A binder for this GNAT-family acetyltransferase from Lactobacillaceae faces a mixed surface, where aromatic and aliphatic side chains lie among charged ones. It must cover the greasy groups without stripping water from charges it cannot pair.

Target: MTAKVKVIEATANSDFDAIRQVYYVTWQDAYHGLISDDFLAHLSPASWHPERRWQDTLLAVDDKDKIVGVCSFGPARLPDFNGWGELYSIYVLPQFQHTGVGAVMMTRALQRLHEKLDQFYIRVLDNNVSAQKFYQHFGFSVTDQIMEDTTKFGTIRERVMVKQDP

Starting minibinder: MSASLKRMFDDFTLEEIAKMFRKAAEDPDEYDSLLIFLAFQFGSRKYLAENYITEEEAEKAYEENGGDEEEVDRYLFRLLADRIEKELQ

This is the structural model for those sequences.
């Protein structure tokens, strides 16, 4: 089955509960085996706040206007990257990951960021090789910068990747 | 300090950020929730400390709490909440 998927901008009236479900389902699926079971078990759809980010959010929707993907972006949040743009998150429900919609959302997010900024970064799990390859396809390069935190819920280890374009 | 924190916690107001730190300092369940949120949002408590806590303050927190990581964290969250709340007055 080949479902047609398109990318739209979120609005103040978007179905934020559906967006929370995309984050939650994708995290449980994509990060099983990459992040501890204890960490994943502590999350719920309520762990995400898409209604606070709608102005800088792209959505993937299917032929029936069901939300099947999300991409959030904006100014850098980490002090080391003050003045840069950041891709905060990009997720597509498993059933729709072979449609190319992730690439469409990435392209449009980068176009939006490039309107004001020339340098971009993303944090990606160090052990998530497939995600790193996806970002490399869009011109991001692996750096030596690691962000690691070990809590009673497990270790999160992320690598910074950067893209610098005139 | 507060402008830089606002950028890191882009989705939240300074009042909300101070409340998150204060609750985590006072309630173990809120502490656990903040740990998950910080790892989730920034990838590290370490980056929060490196940018907003001096070495002297970290050393004092460690000494006063006997090296207990969670008590050290709650001490520092309380310190950050205090700073934000003062700035908001």
């Amino acid at each position: 089955m080949t479902a047609k998927v398109k990318v739209i901008e979120a609005t103040a009236n978007s179905d934020f509960d559906a967006i929370r479900q995309v984050y939650y389902v994708t995290w449980q699926d994509a990060y099983h085996g990459l992040i501890s079971d204890d960490f994943l078990a502590h999350l719920s759809p309520a762990s995400w706040h898409p209604e606070r980010r709608w102005q800088d959010t792209l959505l993937a929707v299917d032929d029936k206007d069901k939300i099947v993907g999300v991409c959030s972006f904006g100014p850098a949040r980490l002090p080391d990257f003050n003045g840069w743009g950041e891709l905060y998150s990009i997720y597509v429900l498993p059933q729709f990951q072979h449609t190319g919609v992730g690439a469409v959302m990435m392209t449009r997010a980068l176009q939006r960021l490039h309107e004001k900024l020339d340098q971009f970064y993303i944090r990606v799990l160090d052990n998530n090789v497939s995600a790193q390859k996806f970002y490399q396809h869009f011109g991001f390069s692996v750096t030596d910068q690691i962000m690691e935190d070990t809590t009673k819920f497990g270790t999160i280890r992320e690598r910074v990747m950067v893209k610098q374009d005139p | 300090m507060s402008a830089s924190l606002k950028r890191m916690f882009d989705d939240f107001t300074l009042e909300e950020i101070a409340k998150m730190f204060r609750k985590a300092a006072e309630d173990p369940d809120e502490y656990d929730s903040l740990l998950i949120f910080l790892a989730f949002q920034f990838g590290s408590r370490k980056y929060l400390a490196e940018n907003y806590i001096t070495e002297e303050e970290a050393e004092k927190a460690y000494e006063e709490n006997g090296g207990d990581e969670e008590e050290v964290d709650r001490y520092l969250f309380r310190l950050l909440a205090d700073r934000i709340e003062k700035e908001l007055q």

All structures and binding effects here are computed, and experiments would be needed to confirm them. Each round mutates the working design, the best so far, which changes only where stated.

## Round 1

Problem: Binder Met8, in helix 1, touches target Pro79; loop residue Asp11 engages target Arg52 and Arg53; Leu35, in helix 3, meets target Thr151. What follows from tyrosine in place of Met8, glutamate in place of Asp11 and valine in place of Leu35?

Solution: The mutations are predicted to stabilize the complex and are kept. Tyr8 adds target Leu78, Glu11 trades a salt bridge to target Arg53 for packing, and Val35 retains its partner. Broader coverage may help, though no mutation is tested alone.

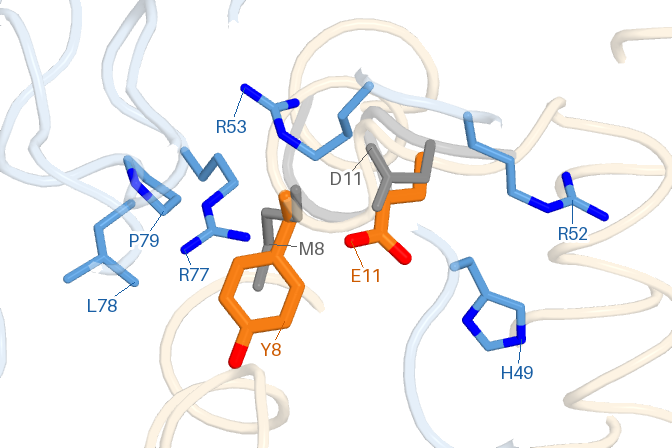
Glutamate in place of Asp11 and tyrosine in place of Met8 (old side chains gray, new orange), with target Arg52, Arg53, Leu78 and Pro79 (blue). In every panel, a dashed line is a polar contact in that particular model; the discussion ignores those that don't recur across predictions.

## Round 2

Problem: Binder Ser4 and Arg7 graze the target's Pro79 loop, while Phe40, in helix 3, contacts target Trp27, Phe39, Leu43, Ser47 and Trp48. What about methionine in place of Ser4, tryptophan in place of Arg7 and threonine in place of Phe40?

Solution: This set is predicted to destabilize the complex. Met4 and Trp7 lie against the loop, but Thr40 reaches only target Trp27 and Phe39, a loss that may outweigh those gains.

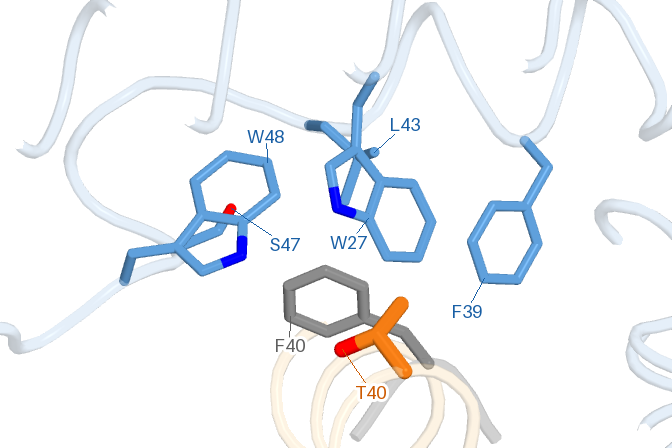
Threonine in place of Phe40, with target Trp27, Phe39 and Trp48.

## Round 3

Problem: Binder Ile36, in helix 3, rests against target Phe39, His42 and Phe153. Does leucine in place of Ile36 matter?

Solution: The swap is predicted to destabilize the complex. Leucine keeps the same partners, so contacts offer no explanation; isoleucine's branching may simply fit better.

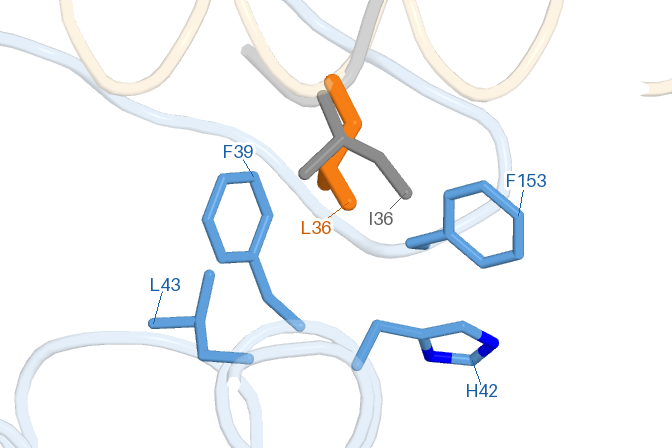
Leucine in place of Ile36, with target Phe39, His42 and Phe153.

## Round 4

Problem: Binder Glu11 and Glu16 (helix 2) engage target Arg52, and loop residue Gly43 skims target Arg123, Met147, Asp149 and Glu158. What comes of histidine in place of Glu11, tyrosine in place of Glu16 and glutamate in place of Gly43?

Solution: They are predicted to destabilize the complex greatly. No reliable pose emerges, so lost charge pairing and crowding at position 43 are only guesses.

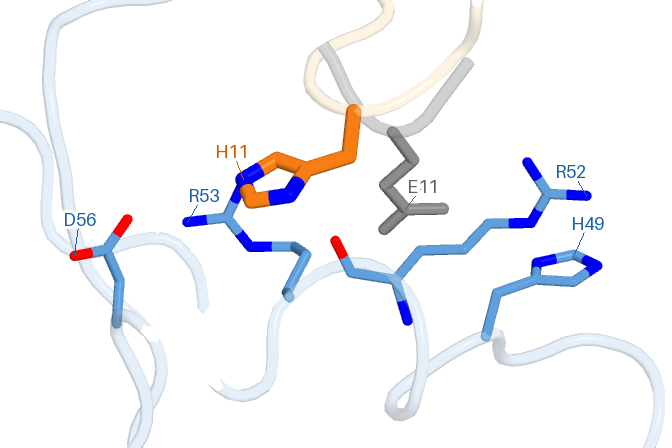
Histidine in place of Glu11, overlaid on the earlier pose, with target Arg52 and Arg53.

## Round 5

Problem: Binder Tyr8 covers target Leu78 and Pro79; loop residue Phe12 meets target His49 and Arg52; Ala39, in helix 3, touches target Phe39, Asp149 and Ile156. How do aspartate in place of Tyr8, tryptophan in place of Phe12 and methionine in place of Ala39 fare?

Solution: Strong destabilization is predicted. Trp12 keeps its partners and Met39 adds target Thr151, but Asp8 disengages and binder Glu11 loses target Arg52. Both lost packing and added bulk may contribute.

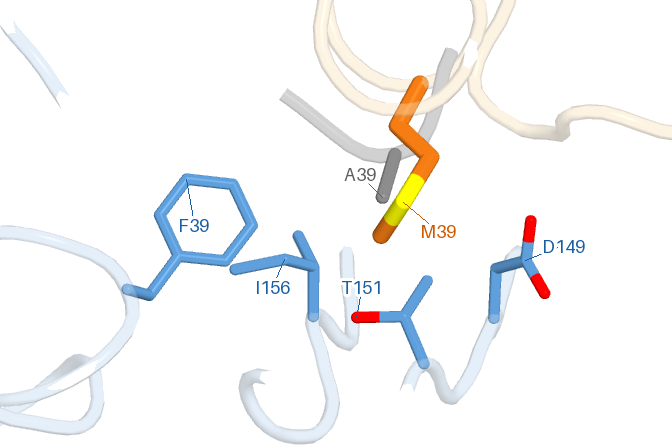
Methionine in place of Ala39, with target Phe39, Thr151 and Ile156.

## Round 6

Problem: The backbone of binder loop residue Gln41 hydrogen-bonds to target Arg123; Asn51, in helix 4, touches target Pro79; Lys60, in helix 5, has no lasting target contact. What happens with glycine in place of Gln41, histidine in place of Asn51 and arginine in place of Lys60?

Solution: Predicted to stabilize the complex together, all three join the working design. Gly41 keeps the backbone bond and Arg60 stays unengaged. His51 adds a hydrogen bond to target Asp80, and binder Arg7 one to target Asn82, plausibly explaining the gain.

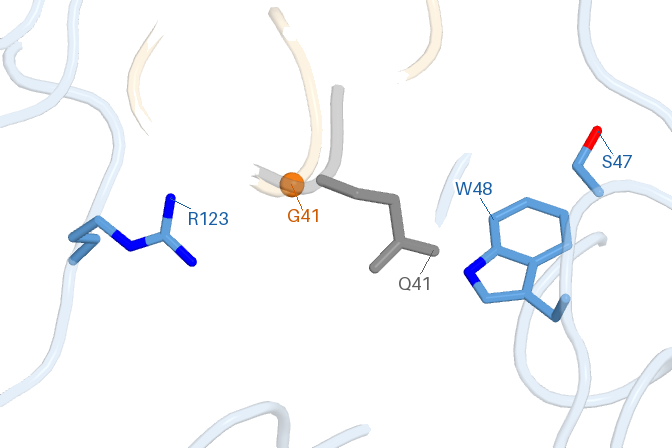
Glycine in place of Gln41, with target Trp48 and Arg123.

## Round 7

Problem: Binder Asp32, in helix 3, pairs with target Lys152; Phe40 contacts target Trp27, Phe39 and Leu43; loop residue Phe42 brushes target Arg77 and Arg123. What of leucine in place of Asp32, glutamine in place of Phe40 and leucine in place of Phe42?

Solution: The complex is predicted to be destabilized. Leu32 retains packing without the salt bridge, Gln40 meets target Trp27 and Trp48, and Leu42 remains peripheral. Losing the charge or a ring could be responsible.

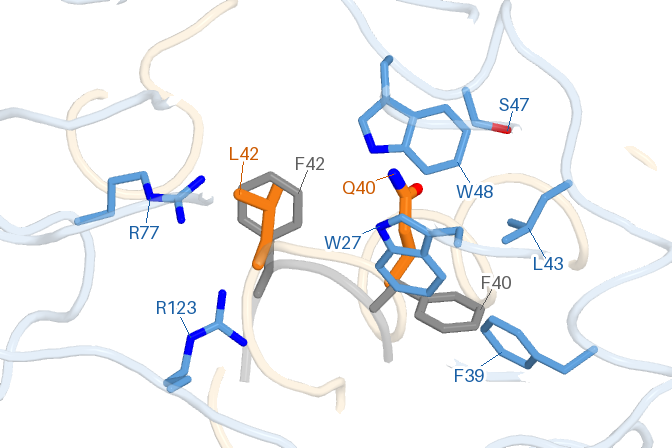
Glutamine in place of Phe40 and leucine in place of Phe42, with target Trp27, Trp48 and Arg123.

## Round 8

Problem: Binder Ser4, in helix 1, only just reaches target Pro79. What does asparagine in place of Ser4 do?

Solution: It is predicted to destabilize the complex. Asn4 makes no lasting contact and binder Tyr8 loses target Pro79, suggesting an indirect effect on nearby packing.

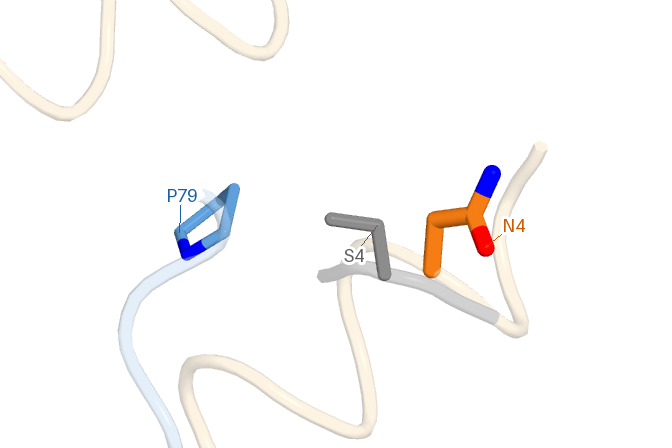
Asparagine in place of Ser4, with target Pro79.

## Round 9

Problem: Binder Ile36 meets target Phe39, His42 and Phe153. In helix 4, Tyr47 and His51 both touch target Pro79 and hydrogen-bond to target Asp80. What results from tyrosine in place of Ile36, tryptophan in place of Tyr47 and tyrosine in place of His51?

Solution: These mutations are predicted to destabilize the complex sharply. Tyr36 adds target Leu43 and Tyr51 still bonds to target Asp80, but Trp47 leaves that loop, keeping only target Met147. Losing Tyr47's hydroxyl is a plausible cost.

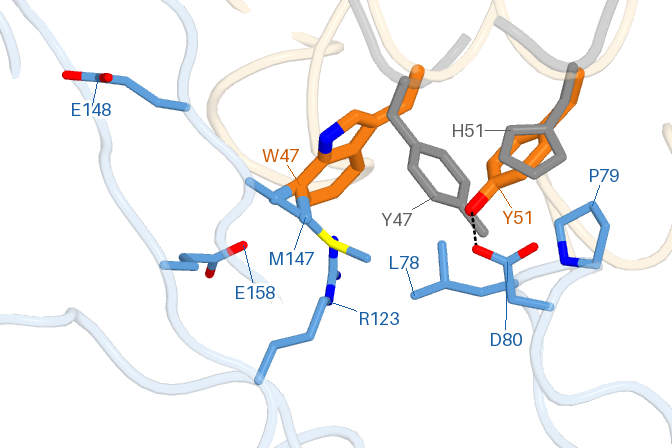
Tryptophan in place of Tyr47 and tyrosine in place of His51, with target Pro79, Asp80 and Met147.

## Round 10

Problem: Binder Val35 touches target Thr151, Ala39 faces target Phe39, and His51 bonds to target Asp80. How about isoleucine in place of Val35, isoleucine in place of Ala39 and leucine in place of His51?

Solution: A large destabilization is predicted. Both isoleucines keep their partners, but Leu51 cannot bond to target Asp80, and binder Tyr47 loses its bond to that residue's backbone. The weakened polar network may be the cause.

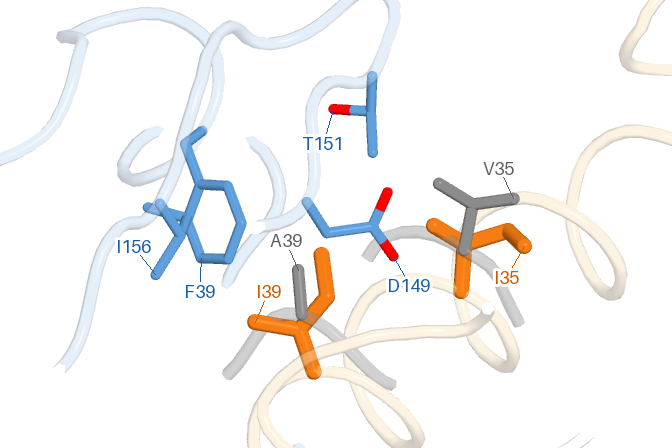
Isoleucine in place of both Ala39 and Val35, with target Phe39, Thr151 and Ile156.

## Round 11

Problem: Binder Leu5, in helix 1, lacks a steady target partner, while Tyr8 and His51 contact the target's Pro79 loop. What follows from isoleucine in place of Leu5, methionine in place of Tyr8 and asparagine in place of His51?

Solution: Together they are predicted to destabilize the complex. Ile5 remains unengaged, Met8 merely grazes the loop, and Asn51 lacks the bond to target Asp80, probably loosening the hold there.

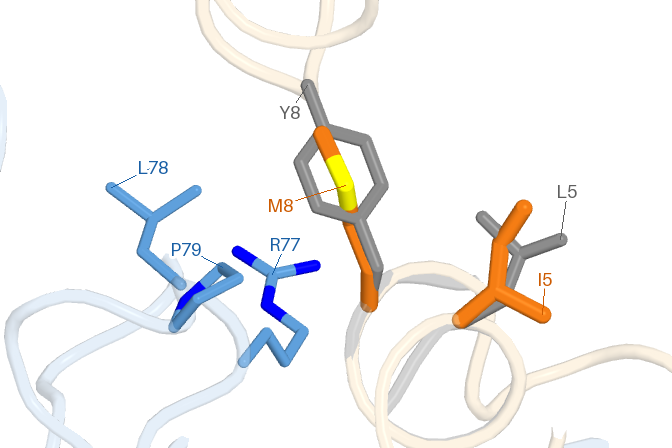
Methionine in place of Tyr8 and isoleucine in place of Leu5, with target Arg77, Leu78 and Pro79.

## Round 12

Problem: Binder Gly43 lightly touches target Arg123 and Met147. What is the effect of leucine in place of Gly43?

Solution: This mutation alone is predicted to destabilize the complex severely. Leu43 finds no steady partner, binder Tyr8 shifts off target Pro79, and binder Asp10 loses target Arg77. The binder's loop may need glycine's small size or backbone freedom.

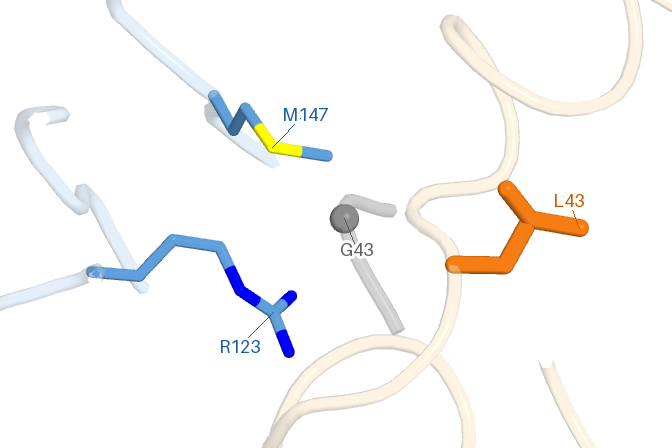
Leucine in place of Gly43, with target Arg123 and Met147.

## Round 13

Problem: Binder Arg7 hydrogen-bonds to target Asn82, while loop residue Asp10 and helical Glu16 form salt bridges with target Arg53 and Arg52, respectively. What about lysine in place of Arg7, glutamate in place of Asp10 and tryptophan in place of Glu16?

Solution: The prediction is a greatly destabilized complex. Lys7 and Glu10 preserve those bonds, but Trp16 cannot pair with target Arg52, and binder Glu11 loses its backbone bond there. Weaker pairing of that arginine probably contributes.

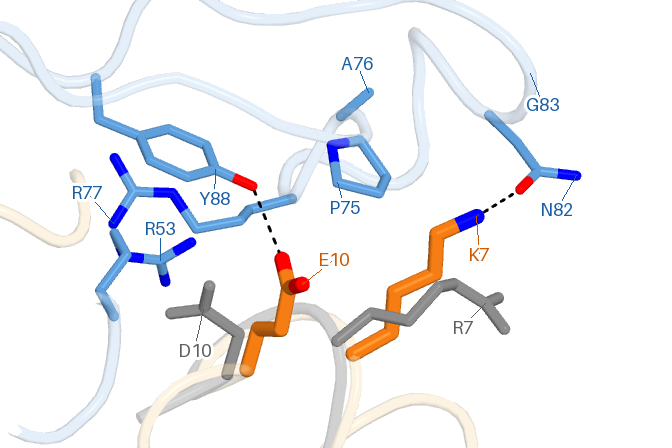
Glutamate in place of Asp10 and lysine in place of Arg7, with target Arg53, Arg77 and Asn82.

## Round 14

Problem: Binder Phe40 sits against target Trp27, Phe39 and Leu43. How does histidine in place of Phe40 fare?

Solution: It is predicted to stabilize the complex and is kept. His40 contacts target Trp27, Leu43, Ser47 and Trp48. A compact polar ring may suit this partly polar pocket, offering a flat aromatic face that threonine and glutamine lack.

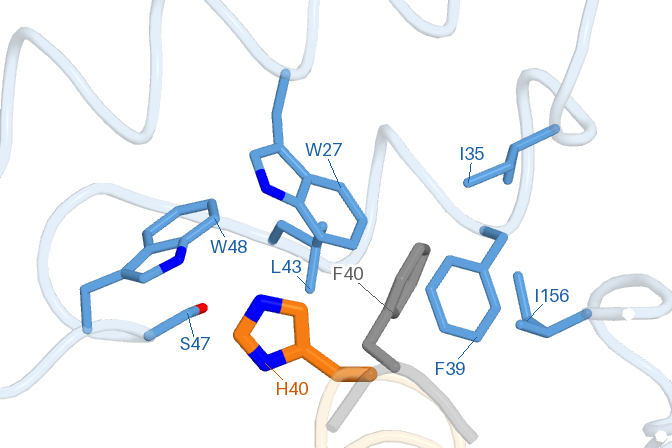
Histidine in place of Phe40, with target Trp27, Leu43, Ser47 and Trp48.

## Round 15

Problem: Binder Glu11 engages target Arg52 and Arg53; Arg45, in helix 4, bonds to target Asp149 and Thr150; His51 bonds to target Asp80. What comes of aspartate in place of Glu11, aspartate in place of Arg45 and glutamate in place of His51?

Solution: The set is predicted to destabilize the complex greatly. Asp11 holds both arginines, but Asp45 and Glu51 disengage, probably repelled by the target's aspartates.

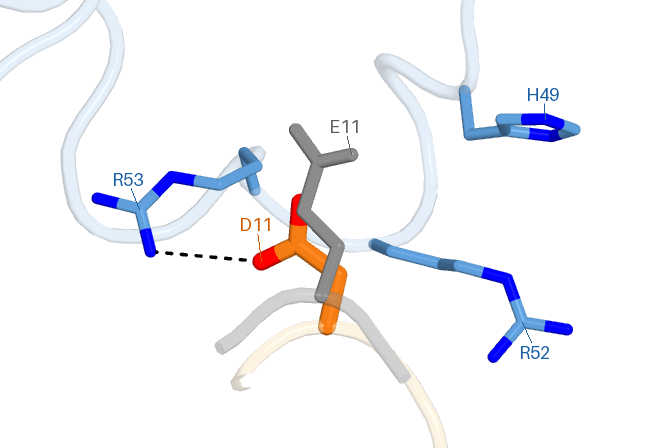
Aspartate in place of Glu11, with target His49, Arg52 and Arg53.

## Round 16

Problem: Binder Val35 touches target Thr151, His40 occupies the target's Trp27 pocket, and loop residue Ser44 meets target Asp149. What happens with alanine in place of Val35, arginine in place of His40 and alanine in place of Ser44?

Solution: Severe destabilization is predicted. Ala35 scarcely reaches the target, though Arg40 still packs in the pocket and Ala44 adds target Glu148. Lost packing or a partly buried charge could explain it.

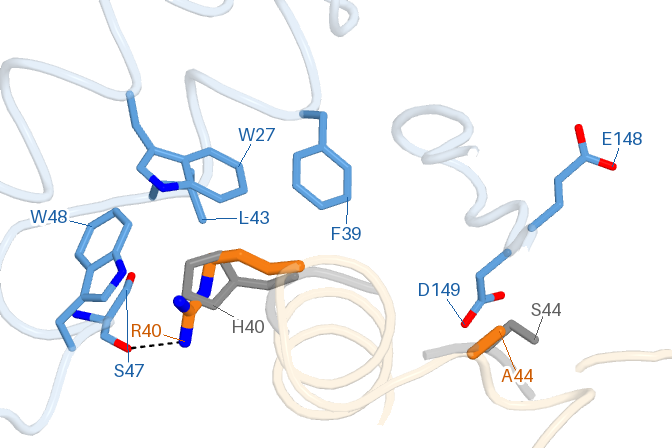
Arginine in place of His40 and alanine in place of Ser44, with target Trp27, Trp48, Glu148 and Asp149.

## What the predictions favor

The best design comes from round 14 and also carries the mutations of rounds 1 and 6. It is predicted to form a far more stable complex than the starting design, with a confidently modelled interface.

Final sequence: MSASLKRYFDEFTLEEIAKMFRKAAEDPDEYDSLVIFLAHGFGSRKYLAEHYITEEEAERAYEENGGDEEEVDRYLFRLLADRIEKELQ

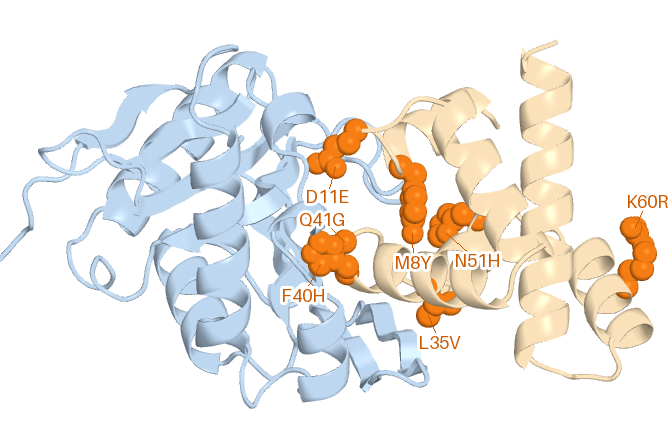
The final complex, with the target pale blue, the binder pale orange and mutated side chains as orange spheres.

Single mutations give the clearest guidance: the predictions favor binder His40 over phenylalanine in the tryptophan-lined pocket, Ile36 over leucine against the target's aromatic rings, Ser4 over asparagine, and especially Gly43 over leucine.

Combined mutations suggest the rest. Acidic side chains are favored at binder positions 10, 11 and 16, facing target Arg52 and Arg53, and at 32, facing target Lys152, while binder Arg45 complements target Asp149. The target's loop from Leu78 to Asp80 appears to prefer rings, with binder Tyr8 packing and Tyr47 and His51 also supplying hydrogen bonds. Modest nonpolar side chains seem to suit binder positions 35 and 39.

The predictions discourage placing acids opposite the target's aspartates, putting bulk at binder position 43, and trading salt bridges or hydrogen bonds for extra hydrophobic surface.